# Fitting a minibinder to a helical surface of GrdX

A surface that mixes hydrocarbon with charge poses two problems at once. A binder must cover the nonpolar side chains, yet any charged group that it shields from water needs a new partner. This site on the GrdX protein of Vagococcus is such a surface, with leucine, isoleucine and valine set among acidic and basic residues.

The target sequence is: MVILTNNPKIANLKTSEKIDYQEVDYQTILVIAKRYVVEGKQTLLIHPLSGSIKPNETIYKTIILTDSEKEEIDLESLILIESAEAVVEKFLNNQPVPNWNEKILTDFAWVDYYIMMSTFERIGLKVS

The starting binder, a helical protein of 94 residues, is: SAEKILAELLEAISEILPAEGIDPKKVEKQVKKLAKHLRKKLSKGSSNFKDVKKAIKSSEALRYAVKQIIDQIEKKGSNNPKYQQVIETLRKLL

Computed backbone of the complex, before any changes:
Amino acid sequence: MVILTNNPKIANLKTSEKIDYQEVDYQTILVIAKRYVVEGKQTLLIHPLSGSIKPNETIYKTIILTDSEKEEIDLESLILIESAEAVVEKFLNNQPVPNWNEKILTDFAWVDYYIMMSTFERIGLKVS
Amino acid sequence: SAEKILAELLEAISEILPAEGIDPKKVEKQVKKLAKHLRKKLSKGSSNFKDVKKAIKSSEALRYAVKQIIDQIEKKGSNNPKYQQVIETLRKLL
Repeated sequence: MVILTNNPKIANLKTSEKIDYQEVDYQTILVIAKRYVVEGKQTLLIHPLSGSIKPNETIYKTIILTDSEKEEIDLESLILIESAEAVVEKFLNNQPVPNWNEKILTDFAWVDYYIMMSTFERIGLKVS
Repeated sequence: SAEKILAELLEAISEILPAEGIDPKKVEKQVKKLAKHLRKKLSKGSSNFKDVKKAIKSSEALRYAVKQIIDQIEKKGSNNPKYQQVIETLRKLL
């Protein structure tokens, strides 16, 4: 699997899976995920907007893709990414991310971490 | 109108794909997803071919889907004038 994330708590996980840590915003994580789908012909393993945190509240996003390449682009994954980009843009245009202090940003990073730990367990990905 | 152009394209695609031995249920689902995605890209009040073309050009998903449909029709070698008109229209959207 490929774990694409801007969350340093996820980047520090010990796993045999590839972690692609990018110090970029939420929207740019989605753009990079789209490159994996289009250029890498990889498939989303989870919905790109899974979880309960609004994209205009958190800055953190983690995406999980297959590490195996298909012959053709996975159109369903591509539609999901483009739909997610549109939803995120709409939220940010309506209300930008607040100027969170460092403590609140750390709390959001931990919330994303625990959501992703639950997701890893559900899909059978082993982390330590 | 943009809705009329979309409906005509989707109807033509629905007529072609079963004749080529492709699973109708899988094709119908893909066509519905394509239509829904295109409608999200169209601005409120969009009503012409130029608006549809702009929406398709701005989306890698829509461009890829249109190219795959053209390729499927061309590989089957249909000489039906209706299908040739559909291909020509789809190419103008790319």

All structures and outcomes here are computed, not measured, with each mutation judged by how a structure prediction model rates the interface. Each mutant is made from, and compared with, the best design so far, called the reference. Residues belong to the binder unless marked as the target's.

1. Ala61→Met lengthens a helix 4 residue that rests against target Leu78 and Ile79 and makes a backbone hydrogen bond to target Glu82. Predicted affinity is far lower. The model cannot place the mutant with confidence, which suggests that the space holding a methyl group has no room for methionine.

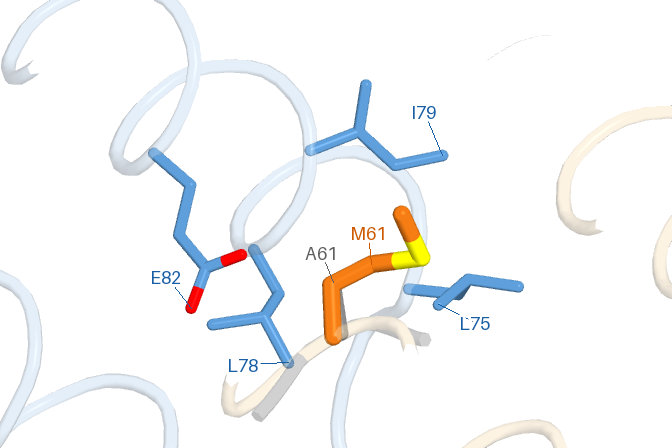
Ala61→Met beside target Leu75, Leu78, Ile79 and Glu82, with the old side chain gray, the new one orange and target residues blue. Here and below, any dashes link polar atoms that lie close in one sampled model; some don't hold up in repeat predictions, and the text doesn't count them.

2. Glu60→Ser alters the neighboring residue, which forms a salt bridge with target Arg35 and a backbone hydrogen bond to target Glu82. This mutant scores far below the reference. No reliable complex emerges. Serine retains the backbone groups, so the missing carboxylate is a likely cause.

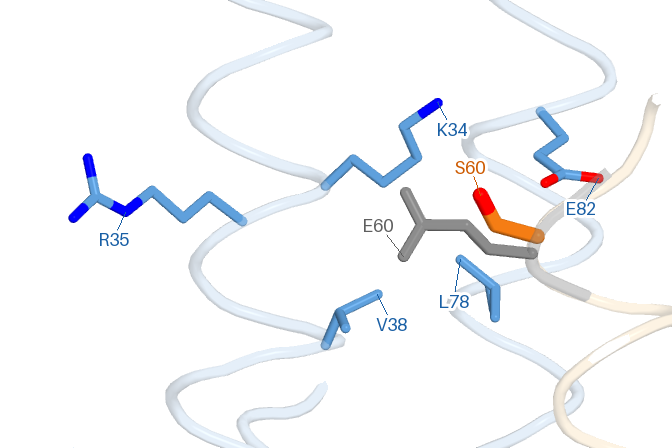
Glu60→Ser with target Lys34, Arg35, Val38, Leu78 and Glu82.

3. Glu60→Arg reverses the charge of the same partner of target Arg35. By the model, the mutant is much less likely to bind, and its placement is uncertain. Arginine may be repelled by target Lys34 and Arg35, although the serine result implies that losing the acid is damaging enough.

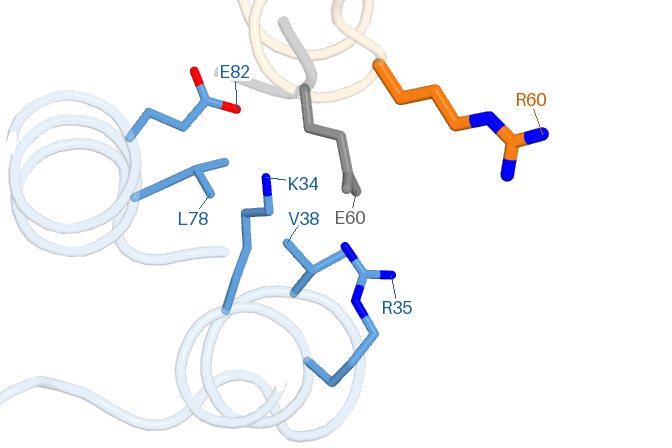
Glu60→Arg, overlaid on the reference pose, near target Lys34, Arg35 and Glu82.

4. Lys33→Leu, in helix 2, replaces a lysine that pairs with target Glu76. The modelled interaction gets stronger. Leu33 lies against target Ile79, while Lys29 takes over the salt bridge to target Glu76, so the binder appears to gain nonpolar contact without sacrificing an ion pair. This mutant becomes the reference.

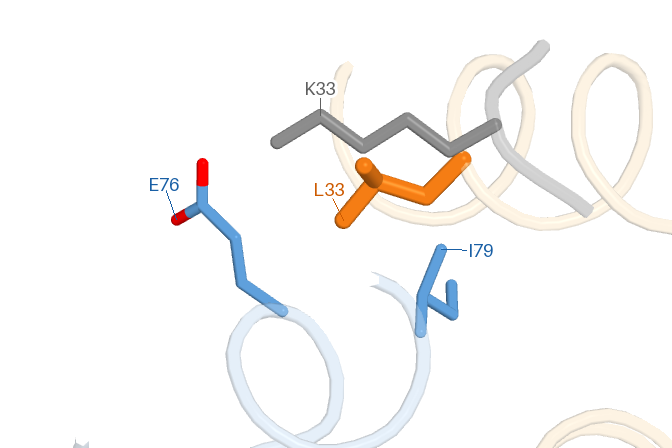
Lys33→Leu with target Glu76 and Ile79.

5. His37→Tyr exchanges a helix 2 ring that touches target Ile79 and hydrogen-bonds to target Glu82. Predicted affinity is about the same. Tyrosine makes both of those contacts, apparently doing the same job in this setting, and the reference keeps histidine.

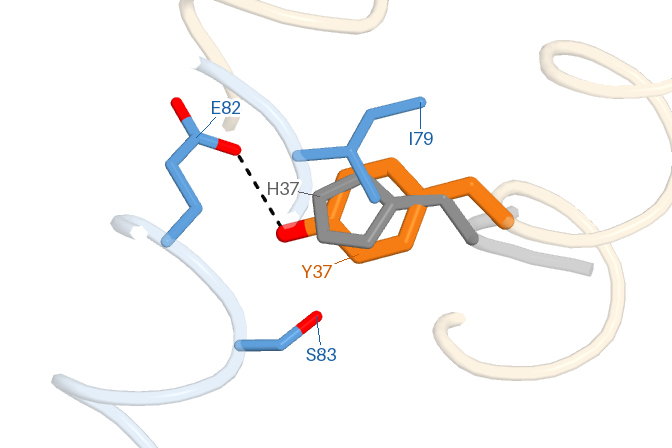
His37→Tyr with target Ile79, Glu82 and Ser83.

6. Lys41→Arg, Ser59→Ala, Glu60→Arg and Tyr64→Arg are made together. Lys41 in helix 2 grazes target Glu82, to which loop residue Ser59 hydrogen-bonds. Glu60 here pairs with target Lys34 and Arg35, and Tyr64 in helix 4 contacts target Ile73 and bonds to its backbone. The combination scores far below the reference, with no dependable binding geometry. Glu60→Arg was harmful alone and could suffice to explain this; the other effects cannot be separated.

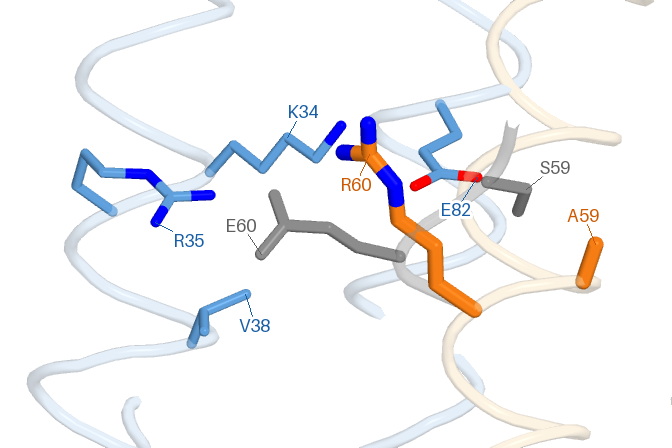
Glu60→Arg and Ser59→Ala, overlaid on the reference pose, near target Lys34, Arg35 and Glu82.

7. Lys29→Arg, Leu33→Gln, Ser59→Gly and Ala61→Leu alter, respectively, the salt bridge to target Glu76, a contact with target Ile79, a hydrogen bond to target Glu82 and the methyl against target Leu78 and Ile79. Predicted affinity falls steeply, and the model settles on no convincing arrangement. Crowding at position 61 would agree with mutant 1, but any of the four mutations may contribute.

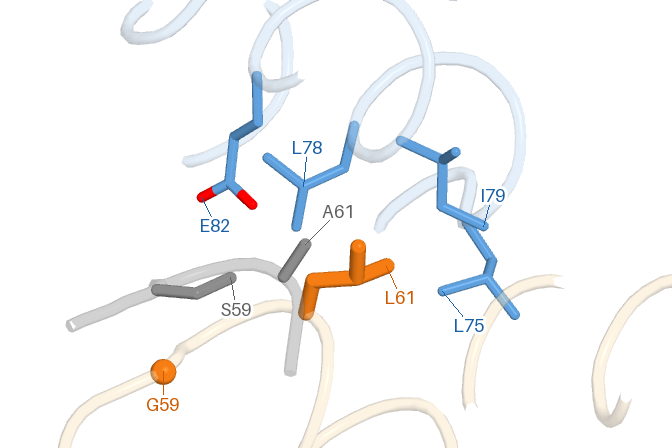
Ala61→Leu and Ser59→Gly with target Leu75, Leu78, Ile79 and Glu82.

8. Ser43→Gly, Tyr64→Leu, Ala65→Gly and Glu88→Ser come as a set. In helix 4, Tyr64 touches target Ile73 and bonds to its backbone, while Ala65 meets target Leu75. Ser43 in a loop and Glu88 in helix 5 have no lasting contact with GrdX. The model finds this mutant more likely to bind. Leu64 gives up the hydrogen bond but reaches both Val38 and Ile73 of the target, and Gly65 only brushes target Leu75. Elsewhere, Gln30 settles against target Leu75, Ala61 against target Glu82, and Gln68 trades a hydrogen bond to target Glu72 for packing. A better nonpolar fit is plausible, though this comparison credits no single mutation. All four enter the reference.

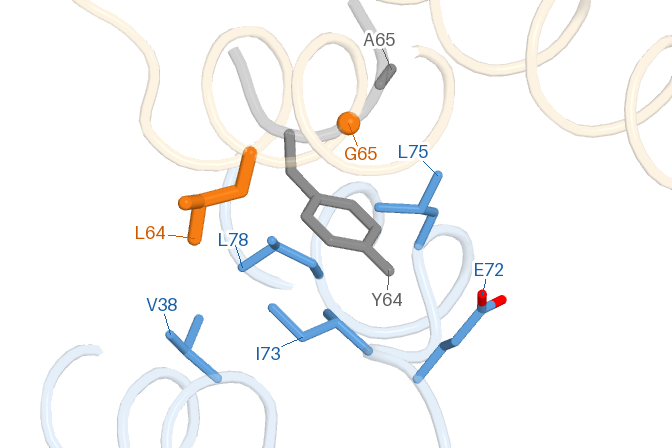
Tyr64→Leu and Ala65→Gly with target Val38, Glu72, Ile73, Leu75 and Leu78.

9. Leu33→Met, His37→Gln, Gln68→Arg and Lys75→Ala span helices 2 and 4. Leu33 now lies against target Glu76, and His37 engages target Ile79 and Glu82. Gln68 touches target Glu72 and bonds to the backbone of target Ile73, while Lys75 just reaches target Glu72. The modelled interaction gets weaker. Met33 adds contact with target Ile79 and Arg68 pairs with target Glu72, but Gln37 abandons both histidine contacts for a hydrogen bond to target Ser83. Lys26 loses its salt bridge to target Glu72, Gln30 leaves target Leu75, and Leu64 shifts from target Val38 to target Leu75. The new ion pair may merely displace an old one, leaving the other losses unpaid.

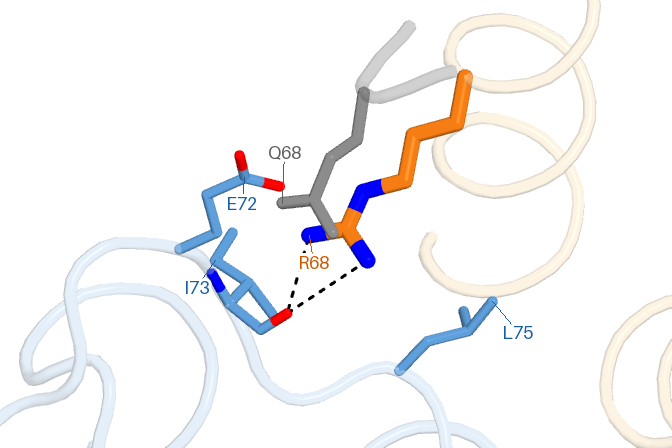
Gln68→Arg with target Glu72, Ile73 and Leu75.

10. His37→Tyr is made in the current reference, where histidine still touches target Ile79 and bonds to target Glu82. Predicted affinity is higher. Tyrosine preserves both contacts and also packs against target Glu82, while Glu60 gains packing and a salt bridge with target Lys34. The same mutation made little difference in mutant 5, so the changes from mutant 8 probably let the larger ring seat better. Tyr37 is carried forward.

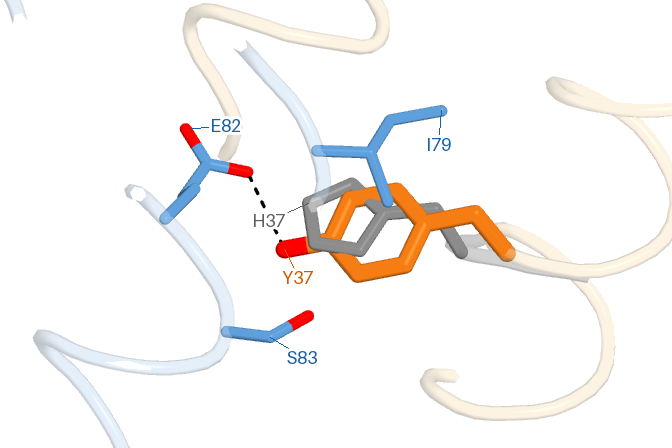
His37→Tyr beside target Ile79, Glu82 and Ser83.

11. Phe49→Met changes a helix 3 residue that has no consistent contact with GrdX. The mutant scores about level with the reference. Methionine does not engage the target either, which probably explains the indifference, and Phe49 stays.

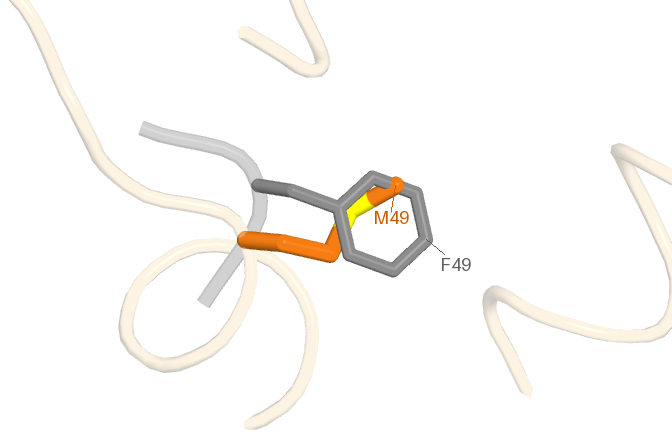
Phe49→Met, with no target residue near enough to draw.

12. Asn48→Ser shortens a loop residue that also lies outside the interface. Predicted affinity hardly moves. One small polar group replaces another without gaining a partner on the target, and the mutation is not kept.

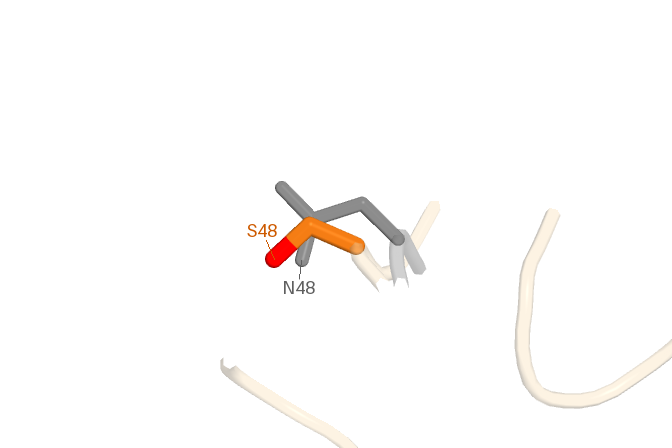
Asn48→Ser, with no target residue within drawing range.

13. Leu64→Tyr restores the starting residue where leucine now touches target Val38, Ile73 and Leu78. This mutant is less likely to bind, by the model. Tyrosine regains its hydrogen bond to the backbone of target Ile73 but packs against that residue alone. Gln68 exchanges its hold on target Ile73 for a bond to target Glu72, Tyr37 loses its packing on target Glu82, and Glu60 comes close to that same acid. This single change supports leucine at position 64, probably because broad nonpolar contact is worth more here than one hydrogen bond.

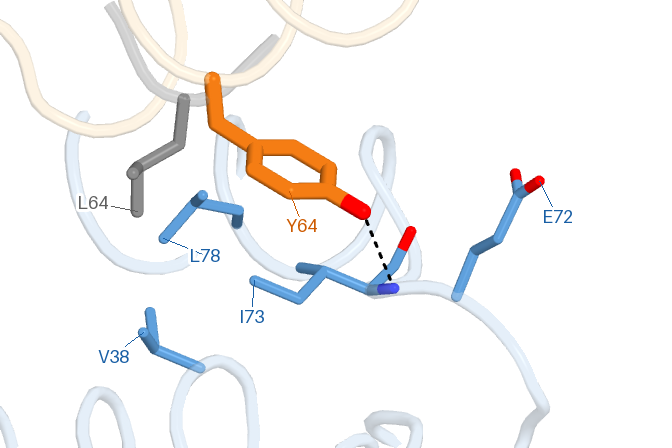
Leu64→Tyr with target Val38, Glu72, Ile73 and Leu78.

14. Ala61→Leu, now on its own, enlarges the side chain facing target Leu78 and Ile79. The modelled interaction becomes much weaker. Leucine keeps alanine's contacts and adds packing on target Glu82, and Leu33 reaches target Ile79. However, target Glu82 loses its hydrogen bonds from Ser59 and the Glu60 backbone, along with its packing against Tyr37, and lies near the negative charge of Glu60. The extra bulk seems to pry apart a polar network that the added contacts cannot replace.

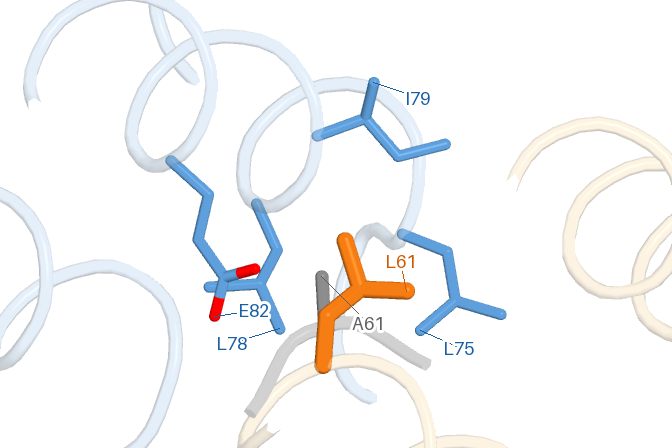
Ala61→Leu with target Leu75, Leu78, Ile79 and Glu82.

15. Lys26→His, Leu34→Phe, Ala61→Gln and Gln68→Arg are combined. In helix 2, Lys26 pairs with target Glu72 and Leu34 touches target Leu75. Ala61 faces target Leu78 and Ile79, and Gln68 lies along target Glu72 and Ile73. The mutant scores far below the reference, and its position on the target is unresolved. A larger residue at 61 is again the natural suspect, although glutamine is not tested alone.

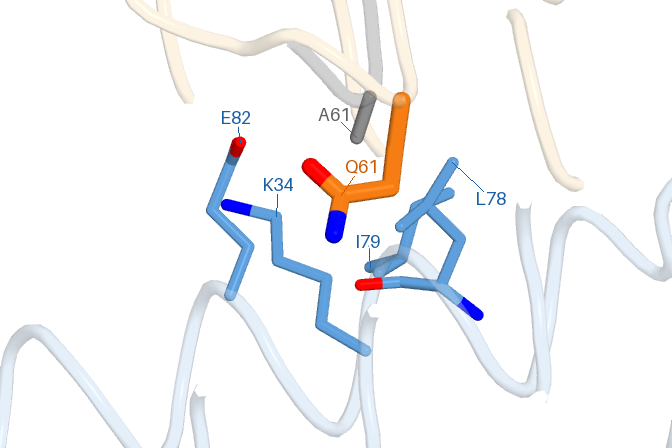
Ala61→Gln, overlaid on the reference pose, near target Lys34, Leu78, Ile79 and Glu82.

16. Lys40→Arg changes a helix 2 residue in glancing contact with target Ser83. Predicted affinity is essentially unchanged. Arginine forms a hydrogen bond to that serine, but such a bond may do little more than replace one to water. Lys40 remains.

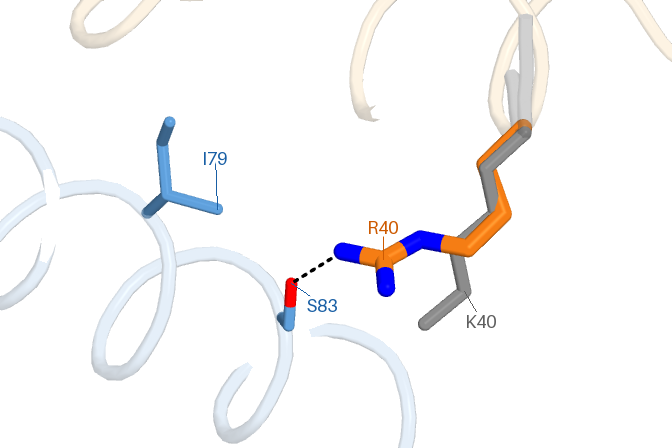
Lys40→Arg with target Ile79 and Ser83.

17. Ala61→Glu introduces an acid where alanine meets target Leu78 and Ile79 and bonds through its backbone to target Glu82. By the model, binding becomes far less likely, and no trustworthy complex is found. Size is the probable problem, as with the other replacements here, perhaps compounded by placing a charge among nonpolar groups and beside another acid.

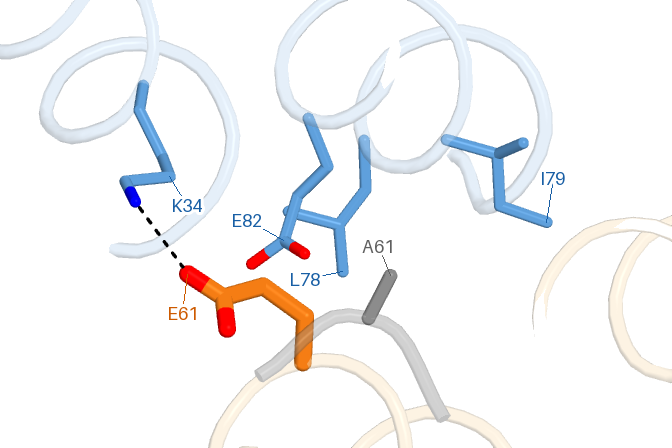
Ala61→Glu with target Lys34, Leu78, Ile79 and Glu82.

18. Lys26→His, taken singly, replaces the lysine paired with target Glu72. The modelled interaction is about as strong as before. Histidine hydrogen-bonds to the same glutamate, so either polar partner seems adequate, and this mutation is unlikely to explain mutant 15 by itself. The reference keeps lysine.

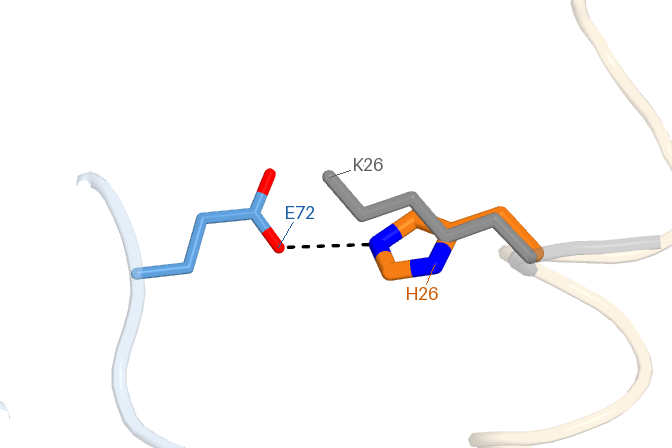
Lys26→His with target Glu72.

The best design overall is mutant 10, which carries Lys33→Leu, His37→Tyr, Ser43→Gly, Tyr64→Leu, Ala65→Gly and Glu88→Ser. Its predicted affinity is far higher than that of the starting binder, and its interface is modelled with confidence.

Its sequence is: SAEKILAELLEAISEILPAEGIDPKKVEKQVKLLAKYLRKKLGKGSSNFKDVKKAIKSSEALRLGVKQIIDQIEKKGSNNPKYQQVISTLRKLL

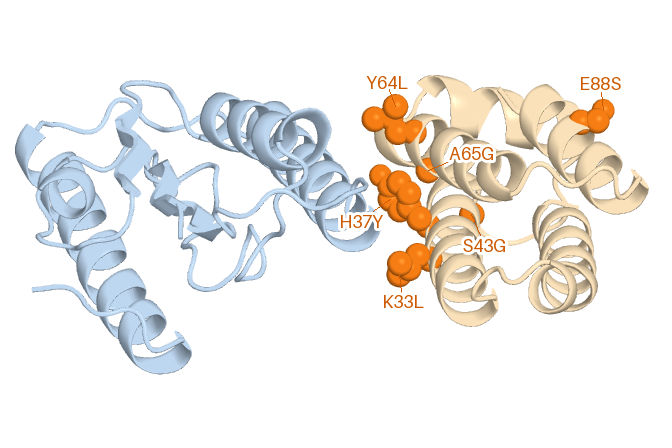
The final complex, with the target pale blue, the binder pale orange and side chains that differ from the start shown as orange spheres.

The predictions favor a binder that fits closely around target Leu78, Ile79 and Glu82. Position 61 calls for a side chain as small as alanine, and position 60 for an acid facing target Lys34 and Arg35. Their backbones join Ser59 and Tyr37 in hydrogen-bonding to target Glu82. At position 37, the preference is for a ring that both packs and bonds, although tyrosine's advantage over histidine depends on the surrounding sequence.

Around this center, the model favors leucine at 64, against target Val38, Ile73 and Leu78, and leucine at 33, near target Glu76 and Ile79. Gln30 and Leu34 cover target Leu75, while Lys26, Gln68 and Gln72 offer polar side chains to target Glu72, though their individual worth is less well established.

The changes to avoid, on these predictions, are added bulk at 61, loss or reversal of the charge at 60, and tyrosine at 64. An extra hydrogen bond at the rim offers little, and added packing is a poor trade when it strips target Glu82 of its partners.